The surface this binder covers, on a toxin-activating lysine-acyltransferase from Ascidiaceihabitans sp., combines a loop near the N-terminus with several helical segments rich in methionine, phenylalanine and leucine. The binder is a helical miniprotein of 88 residues that faces the target with its second and fourth helices.

Target sequence: MGTNKTDVPTSEEFTSTLGKASWLLAQSALHKNMPVSWIEPNIMAPLMFKQLRVFTRGNQPLAFLTWGYVSFAVSERLKHPDYQIALTDWRSGPDVAVVECVSPFVDGEQFKINFLKEVEQAKAARI

Starting binder: MEEEIRKIFEDIANNAHNNLEALFEKLDTLEKLISKLSKESREFLLKVQDEIFKKALEKAMNSDDPDREENIFIIMMARMMVRQLLQQ

In silico complex, binder last:
């Protein structure tokens, strides 16, 4: 029996999701001119933590979102647009913070709202 | 100390594919040790970790382990994370 590495994606899952995220970045006016080096700390790191979600319709990726489980201090730093998230920020505390939301075809605000609502519902289900 | 950091690099490079839960704990420990170091020490340690991970990758590529491809992937991703800590 192979080992089950539950907290990381498989190689195939990683590359497939990275492809979808990269395709969405290329469609985004805000992100299309980012250097390739931007992808490593902002996309690959959260993808390894399973903290990236692609929203699709059928075969079509529409948007993706990354989030951190962060400390209050990290959440405050993330409010500054020039802050570069560090590797250890992604799991620095208990609070969910949306880090990137890339939605080139539809309103990204609704994806963020729905995601955060799901988070709140999950917290309420725990006593 | 640089010797303690080297041991952590070796442990991550050779054992991450066998215990992913421990990987993240070791990265947290490594971040704390690295935060105390100068930029010059970090640049030296980048070279040290590159050699350590090269040896681990060669060993994984030559193994008969049925999970060889996934082991190689995990070692490569661990290398990426260690490098990111040293460069931030």
């Amino acid at each position: 029996m192979g080992t089950n590495k539950t907290d990381v994606p498989t190689s195939e899952e990683f590359t497939s999701t990275l492809g979808k995220a990269s395709w969405l970045l290329a469609q985004s006016a805000l992100h299309k001119n980012m250097p390739v080096s931007w992808i490593e700390p902002n996309i690959m790191a959260p993808l390894m933590f399973k903290q990236l979600r692609v929203f699709t319709r059928g075969n079509q990726p529409l948007a993706f979102l990354t989030w951190g489980y962060v400390s209050f201090a990290v959440s405050e730093r993330l409010k500054h647009p020039d802050y570069q998230i560090a590797l250890t920020d992604w799991r620095s505390g208990p609070d969910v913070a949306v880090v990137e939301c890339v939605s080139p075809f539809v309103d990204g605000e609704q994806f963020k709202i729905n995601f955060l609502k799901e988070v709140e519902q999950a917290k309420a289900a725990r006593i | 100390m640089e010797e303690e950091i080297r041991k952590i690099f070796e442990d991550i490079a050779n054992n991450a594919h066998n215990n992913l839960e421990a990987l993240f704990e070791k990265l947290d420990t490594l971040e704390k040790l690295i935060s105390k170091l100068s930029k010059e020490s970090r640049e030296f340690l980048l070279k040290v970790q590159d050699e350590i991970f090269k040896k681990a990758l060669e060993k994984a590529m030559n193994s008969d382990d049925p999970d060889r491809e996934e082991n190689i992937f995990i070692i490569m991703m661990a290398r990426m994370m260690v490098r990111q800590l040293l460069q931030q």

All structures and binding changes here are computed by a model, and none is measured. Each trial alters the reference, meaning the best binder so far.

Trial 1 makes P66E in a binder loop, where the proline has no steady contact with the target. The substitution is predicted to leave binding unchanged. The glutamate finds no partner either, and the reference keeps its proline.

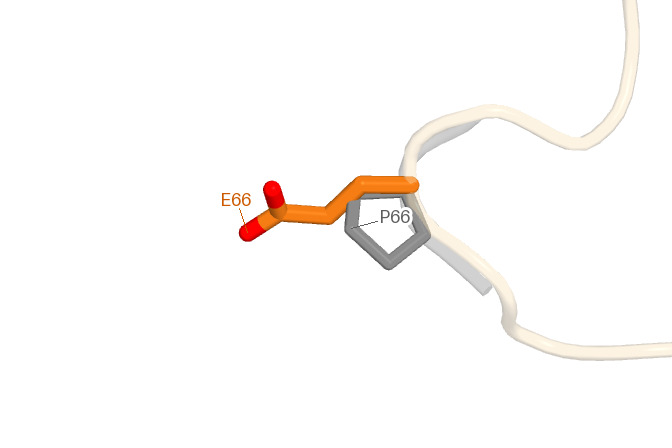
P66E has no target residue near enough to draw, and in these close-ups the old side chain is gray, the new one orange and any target residues blue. Each close-up shows one of several predicted models, with close polar atoms joined by dashes; the text goes by what most predictions agree on, which may be fewer bonds.

Trial 2 tests D67N at the next loop position, also without a lasting contact. The modelled binder is neither tighter nor weaker. The asparagine gains nothing, and although the binder's L20 loses touch with target K5, that seems to cost little. D67 stays.

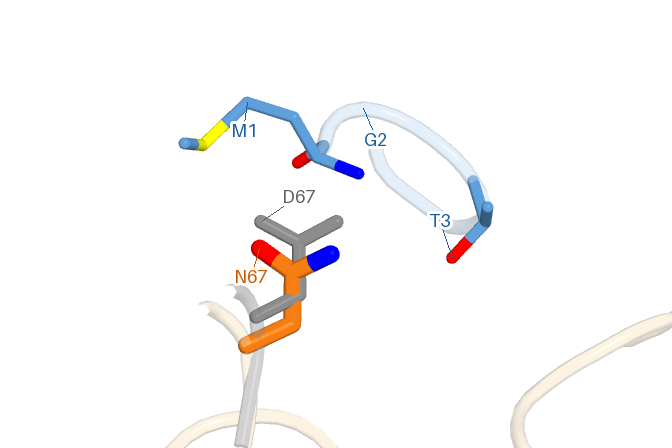
D67N is shown with target M1, G2 and T3.

Trial 3 brings Q84I into helix 4, where the glutamine lies against target P41 and L87. The predicted association is favored over the reference. Isoleucine keeps both neighbors and reaches target E40, while the binder's F73 picks up target T10. A branched hydrocarbon probably suits the proline ring and leucine better than an amide, which is costly to bury without hydrogen bonds. Q84I is carried forward.

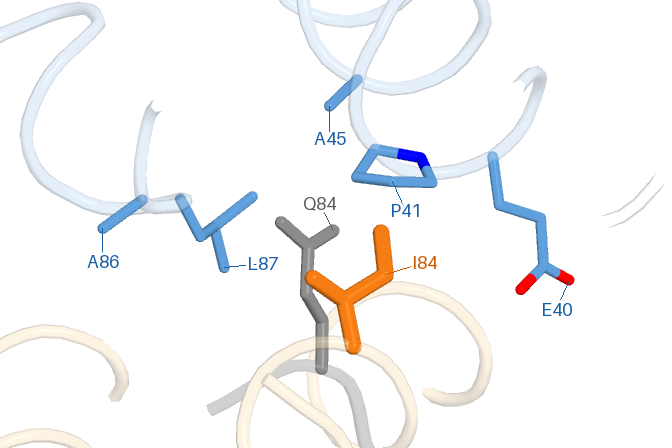
Q84I is shown with target E40, P41, A45, A86 and L87.

Trial 4 makes L27N in helix 2, replacing a leucine that only grazes target L87 and T88. The computed hold on the target loosens. Asparagine grazes the same pair, so the contacts do not explain the loss. It may be that a polar residue with a poor helix propensity supports this face of the binder less well. L27 is retained.

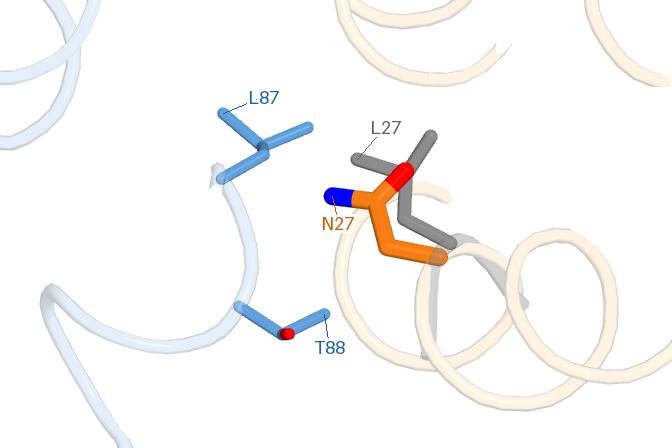
L27N is shown with target L87 and T88.

Trial 5 combines F73L and M81R in helix 4. F73 rests on target T10, S11, F14 and M48, and M81 on target M48, F49 and L87. Together they are predicted to weaken binding greatly. The model cannot place this variant with confidence, so its contacts are unknown. Putting a charge among three hydrophobic residues is a plausible cause, but the smaller side chain at 73 could contribute, and the trial cannot separate them. Both are discarded.

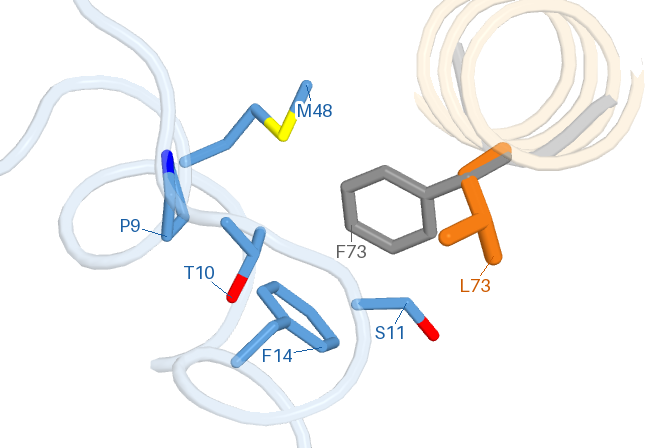
F73L is shown with target P9, T10, S11, F14 and M48, with the variant overlaid on the earlier design's pose.

Trial 6 tests E31N in helix 2, where the glutamate touches target T88 and hydrogen bonds to it. The resulting binder is expected to be about as tight as before. Asparagine keeps the contact without the hydrogen bond, which suggests that the bond adds little. The reference keeps E31.

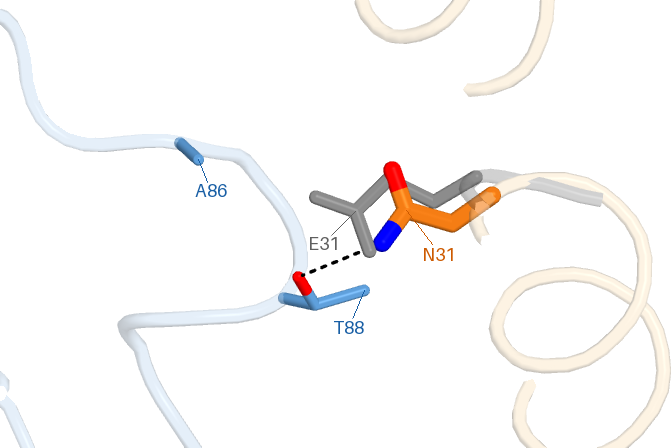
E31N is shown with target A86 and T88.

Trial 7 pairs L20P with E21S at the start of helix 2. The leucine lies against target V8, and the glutamate has no steady partner. The modelled association is strongly favored over the reference. P20 still meets V8, and S21 now touches target D7. Farther away, the binder's E70 gains contact with target T10 and hydrogen bonds to S11, including its backbone. Removing a negative charge near D7, or shedding the leucine's bulk, may let the target's N-terminal loop settle against the binder. Neither substitution can be credited alone, and both enter the reference.

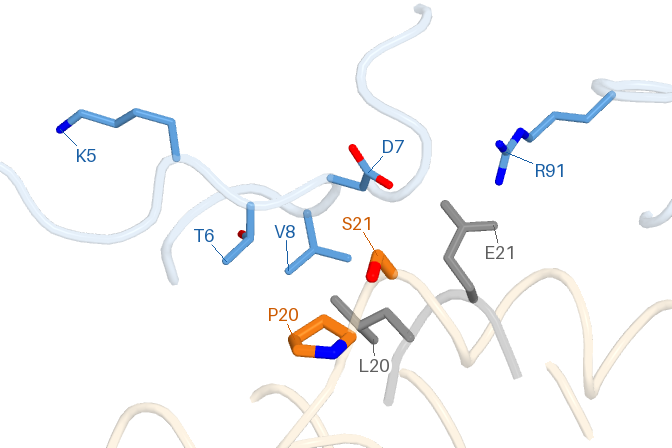
L20P and E21S are shown with target K5, T6, D7, V8 and R91.

Trial 8 makes F73Y, adding a hydroxyl to the ring that sits on target T10, S11, F14 and M48. The predicted hold is neither tighter nor looser. Tyrosine forms a hydrogen bond to the backbone of target P9 but gives up M48, and the two effects may cancel. F73 remains.

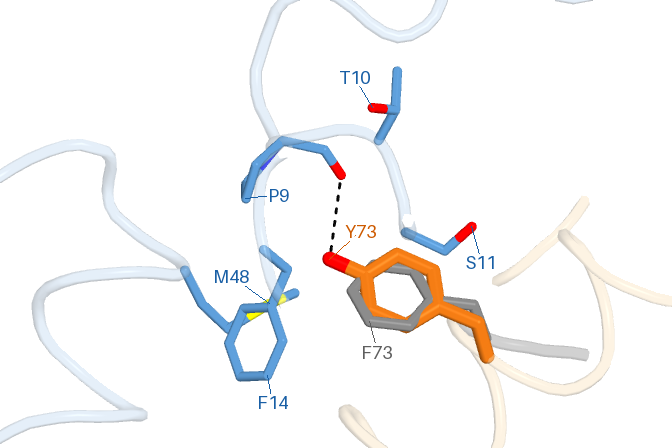
F73Y is shown with target P9, T10, S11, F14 and M48.

Trial 9 tests E70Y in helix 4, where the glutamate lies along target T10 and S11 and hydrogen bonds to both the side chain and backbone of S11. The substitution is predicted to weaken binding. Tyrosine loses all of this and merely brushes target V8. The bulky ring probably cannot bring an acceptor to S11 as the glutamate does, and E70 is kept.

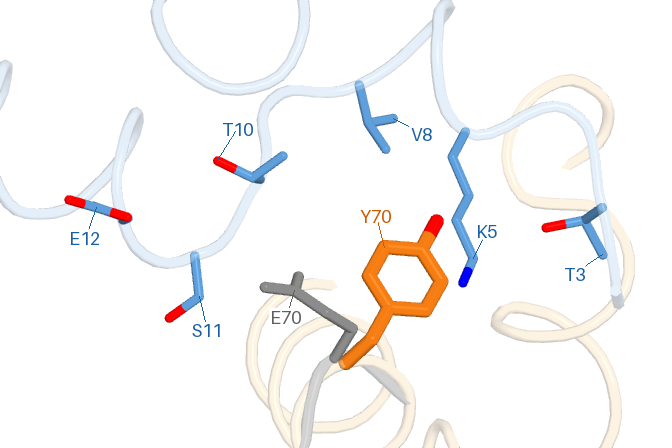
E70Y is shown with target T3, K5, V8, T10, S11 and E12.

Trial 10 makes S21K at the serine touching target D7. The computed binder becomes neither tighter nor weaker. Lysine touches D7 too, but no salt bridge appears despite the opposite charges. Serine is evidently not essential, which fits the idea that losing the glutamate matters more than what replaces it. S21 stays.

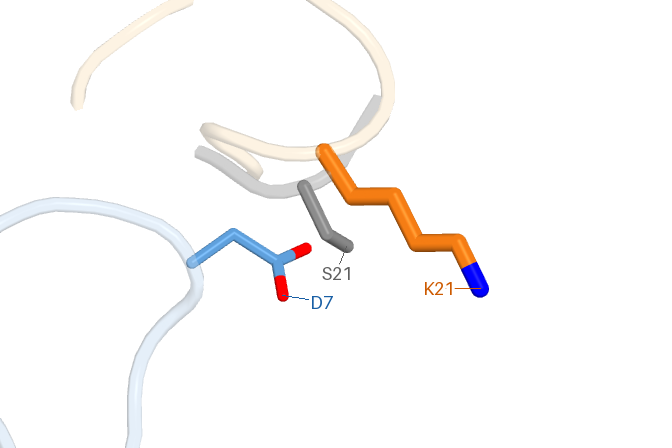
S21K is shown with target D7.

Trial 11 applies P20A to the proline resting on target V8. The predicted association is on par with the reference. Alanine holds on to V8 and makes a backbone-to-backbone hydrogen bond with target N4. A compact residue seems sufficient here, with no special need for the proline ring. The reference keeps P20.

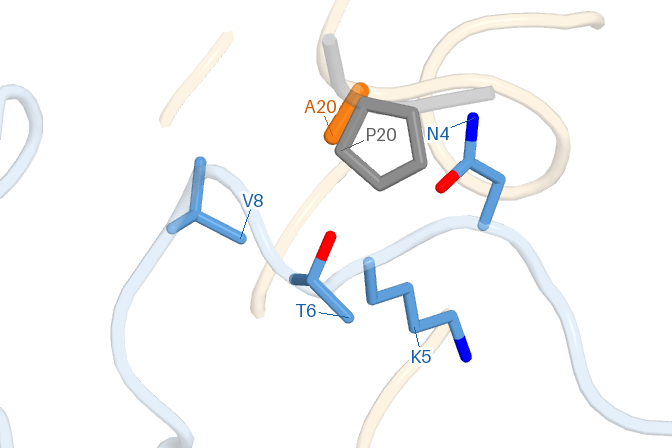
P20A is shown with target N4, K5, T6 and V8.

Trial 12 makes D28S in helix 2, where the aspartate is only in glancing contact with target T88. The modelled hold tightens. Serine is just as marginal a contact, but the binder's F24 now reaches T88. The benefit is probably indirect, with a smaller, uncharged side chain letting the helix sit closer. D28S joins the reference.

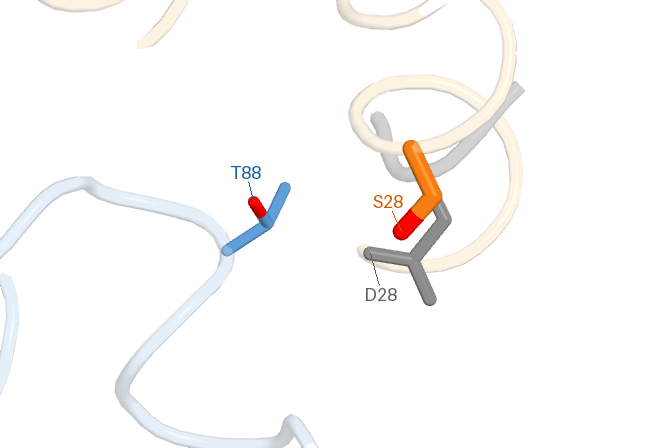
D28S is shown with target T88.

Trial 13 combines E31D and M77G. The glutamate touches target T88, and the methionine lies on target F14 and M48. The pair is predicted to leave binding unchanged. D31 touches T88 and hydrogen bonds to it, while G77 loses F14 and hardly reaches M48. Elsewhere the binder's I84 gains target L87, S21 loses target D7, and E70 packs less against target S11. Such tolerance of a glycine within a helix is surprising, and the gains may be masking a cost. Neither substitution is kept.

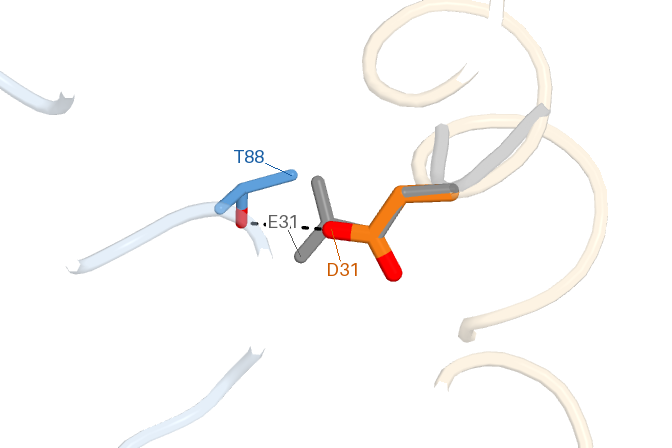
E31D is shown with target T88.

Trial 14 pairs E70T with F73M, changing both the glutamate that hydrogen bonds to target S11 and the ring that covers target T10, S11, F14 and M48. The binder is expected to be neither tighter nor weaker. T70 keeps T10 and the bond to the S11 backbone, while M73 lies on target P9, S11, F14 and M48. The binder's H17, M77 and M81 gain target K5, M44 and A45 respectively, and its Q88 loses target A86 and L87. The pair seems to preserve the main roles of both positions, one polar and one hydrophobic, but it is not adopted.

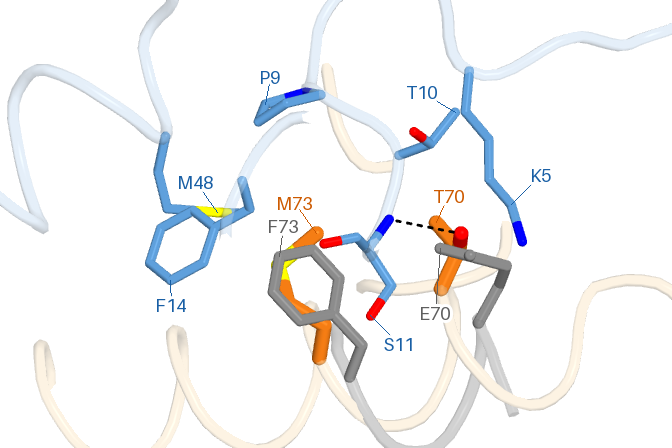
E70T and F73M are shown with target K5, P9, T10, S11, F14 and M48.

Trial 15 makes N19E in the loop before helix 2, where the asparagine has no stable target contact. The computed association is on par with the reference. The glutamate makes none either, and the binder's S21 slips away from target D7 at no apparent cost. N19 stays.

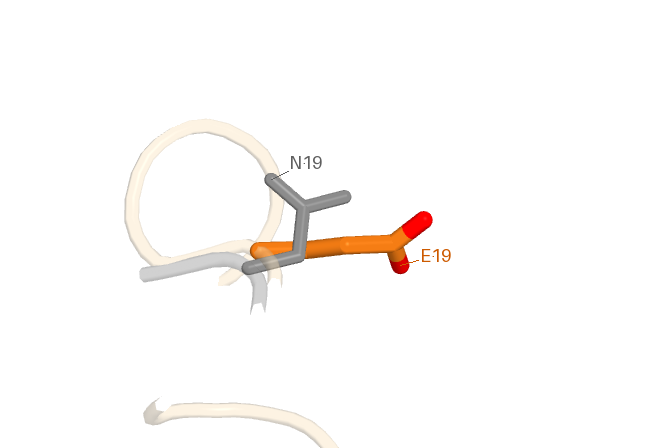
N19E is shown with no target residue near enough to draw.

Trial 16 tests N62K in helix 3, at a position that does not engage the target. The predicted hold is neither tighter nor looser. The lysine also finds no partner, so its charge presumably has little to act on, and N62 is kept.

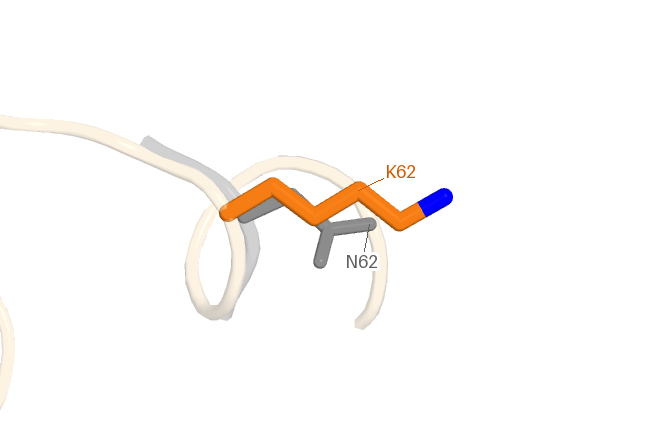
N62K is shown with no target residue within drawing range.

The best design overall is the one from trial 12, carrying L20P, E21S, D28S and Q84I. It is predicted to bind far better than the starting binder, and its interface is modelled with confidence.

Final binder: MEEEIRKIFEDIANNAHNNPSALFEKLSTLEKLISKLSKESREFLLKVQDEIFKKALEKAMNSDDPDREENIFIIMMARMMVRILLQQ

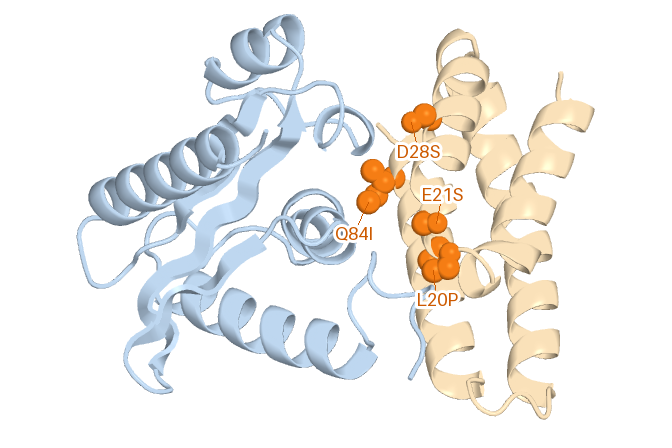
The final complex is shown with the target in pale blue, the binder in pale orange and the side chains that differ from the start as orange spheres.

Against this target, the predictions favor a hydrophobic face on helix 4. Binder positions 73, 77, 80, 81, 84 and 85 cover target F14, P41, M44, M48, F49 and L87. Isoleucine is preferred to glutamine at 84. Position 73 accepts phenylalanine or tyrosine, and methionine alongside T70, while M77 appears dispensable, at least alongside D31. At the edge of this face, position 70 does best with a side chain that can hydrogen bond to the backbone of target S11.

On helix 2, the predictions favor F24 against target F49, T88 and R91, leucine at 27, serine over aspartate at 28, and a compact residue at 20 together with a nonacidic one at 21, facing target V8 and D7. Position 31 tolerates different polar side chains, and the substitutions tried at 19, 62, 66 and 67 make little difference. The changes to avoid are asparagine at 27, tyrosine at 70 and, above all, leucine at 73 combined with arginine at 81.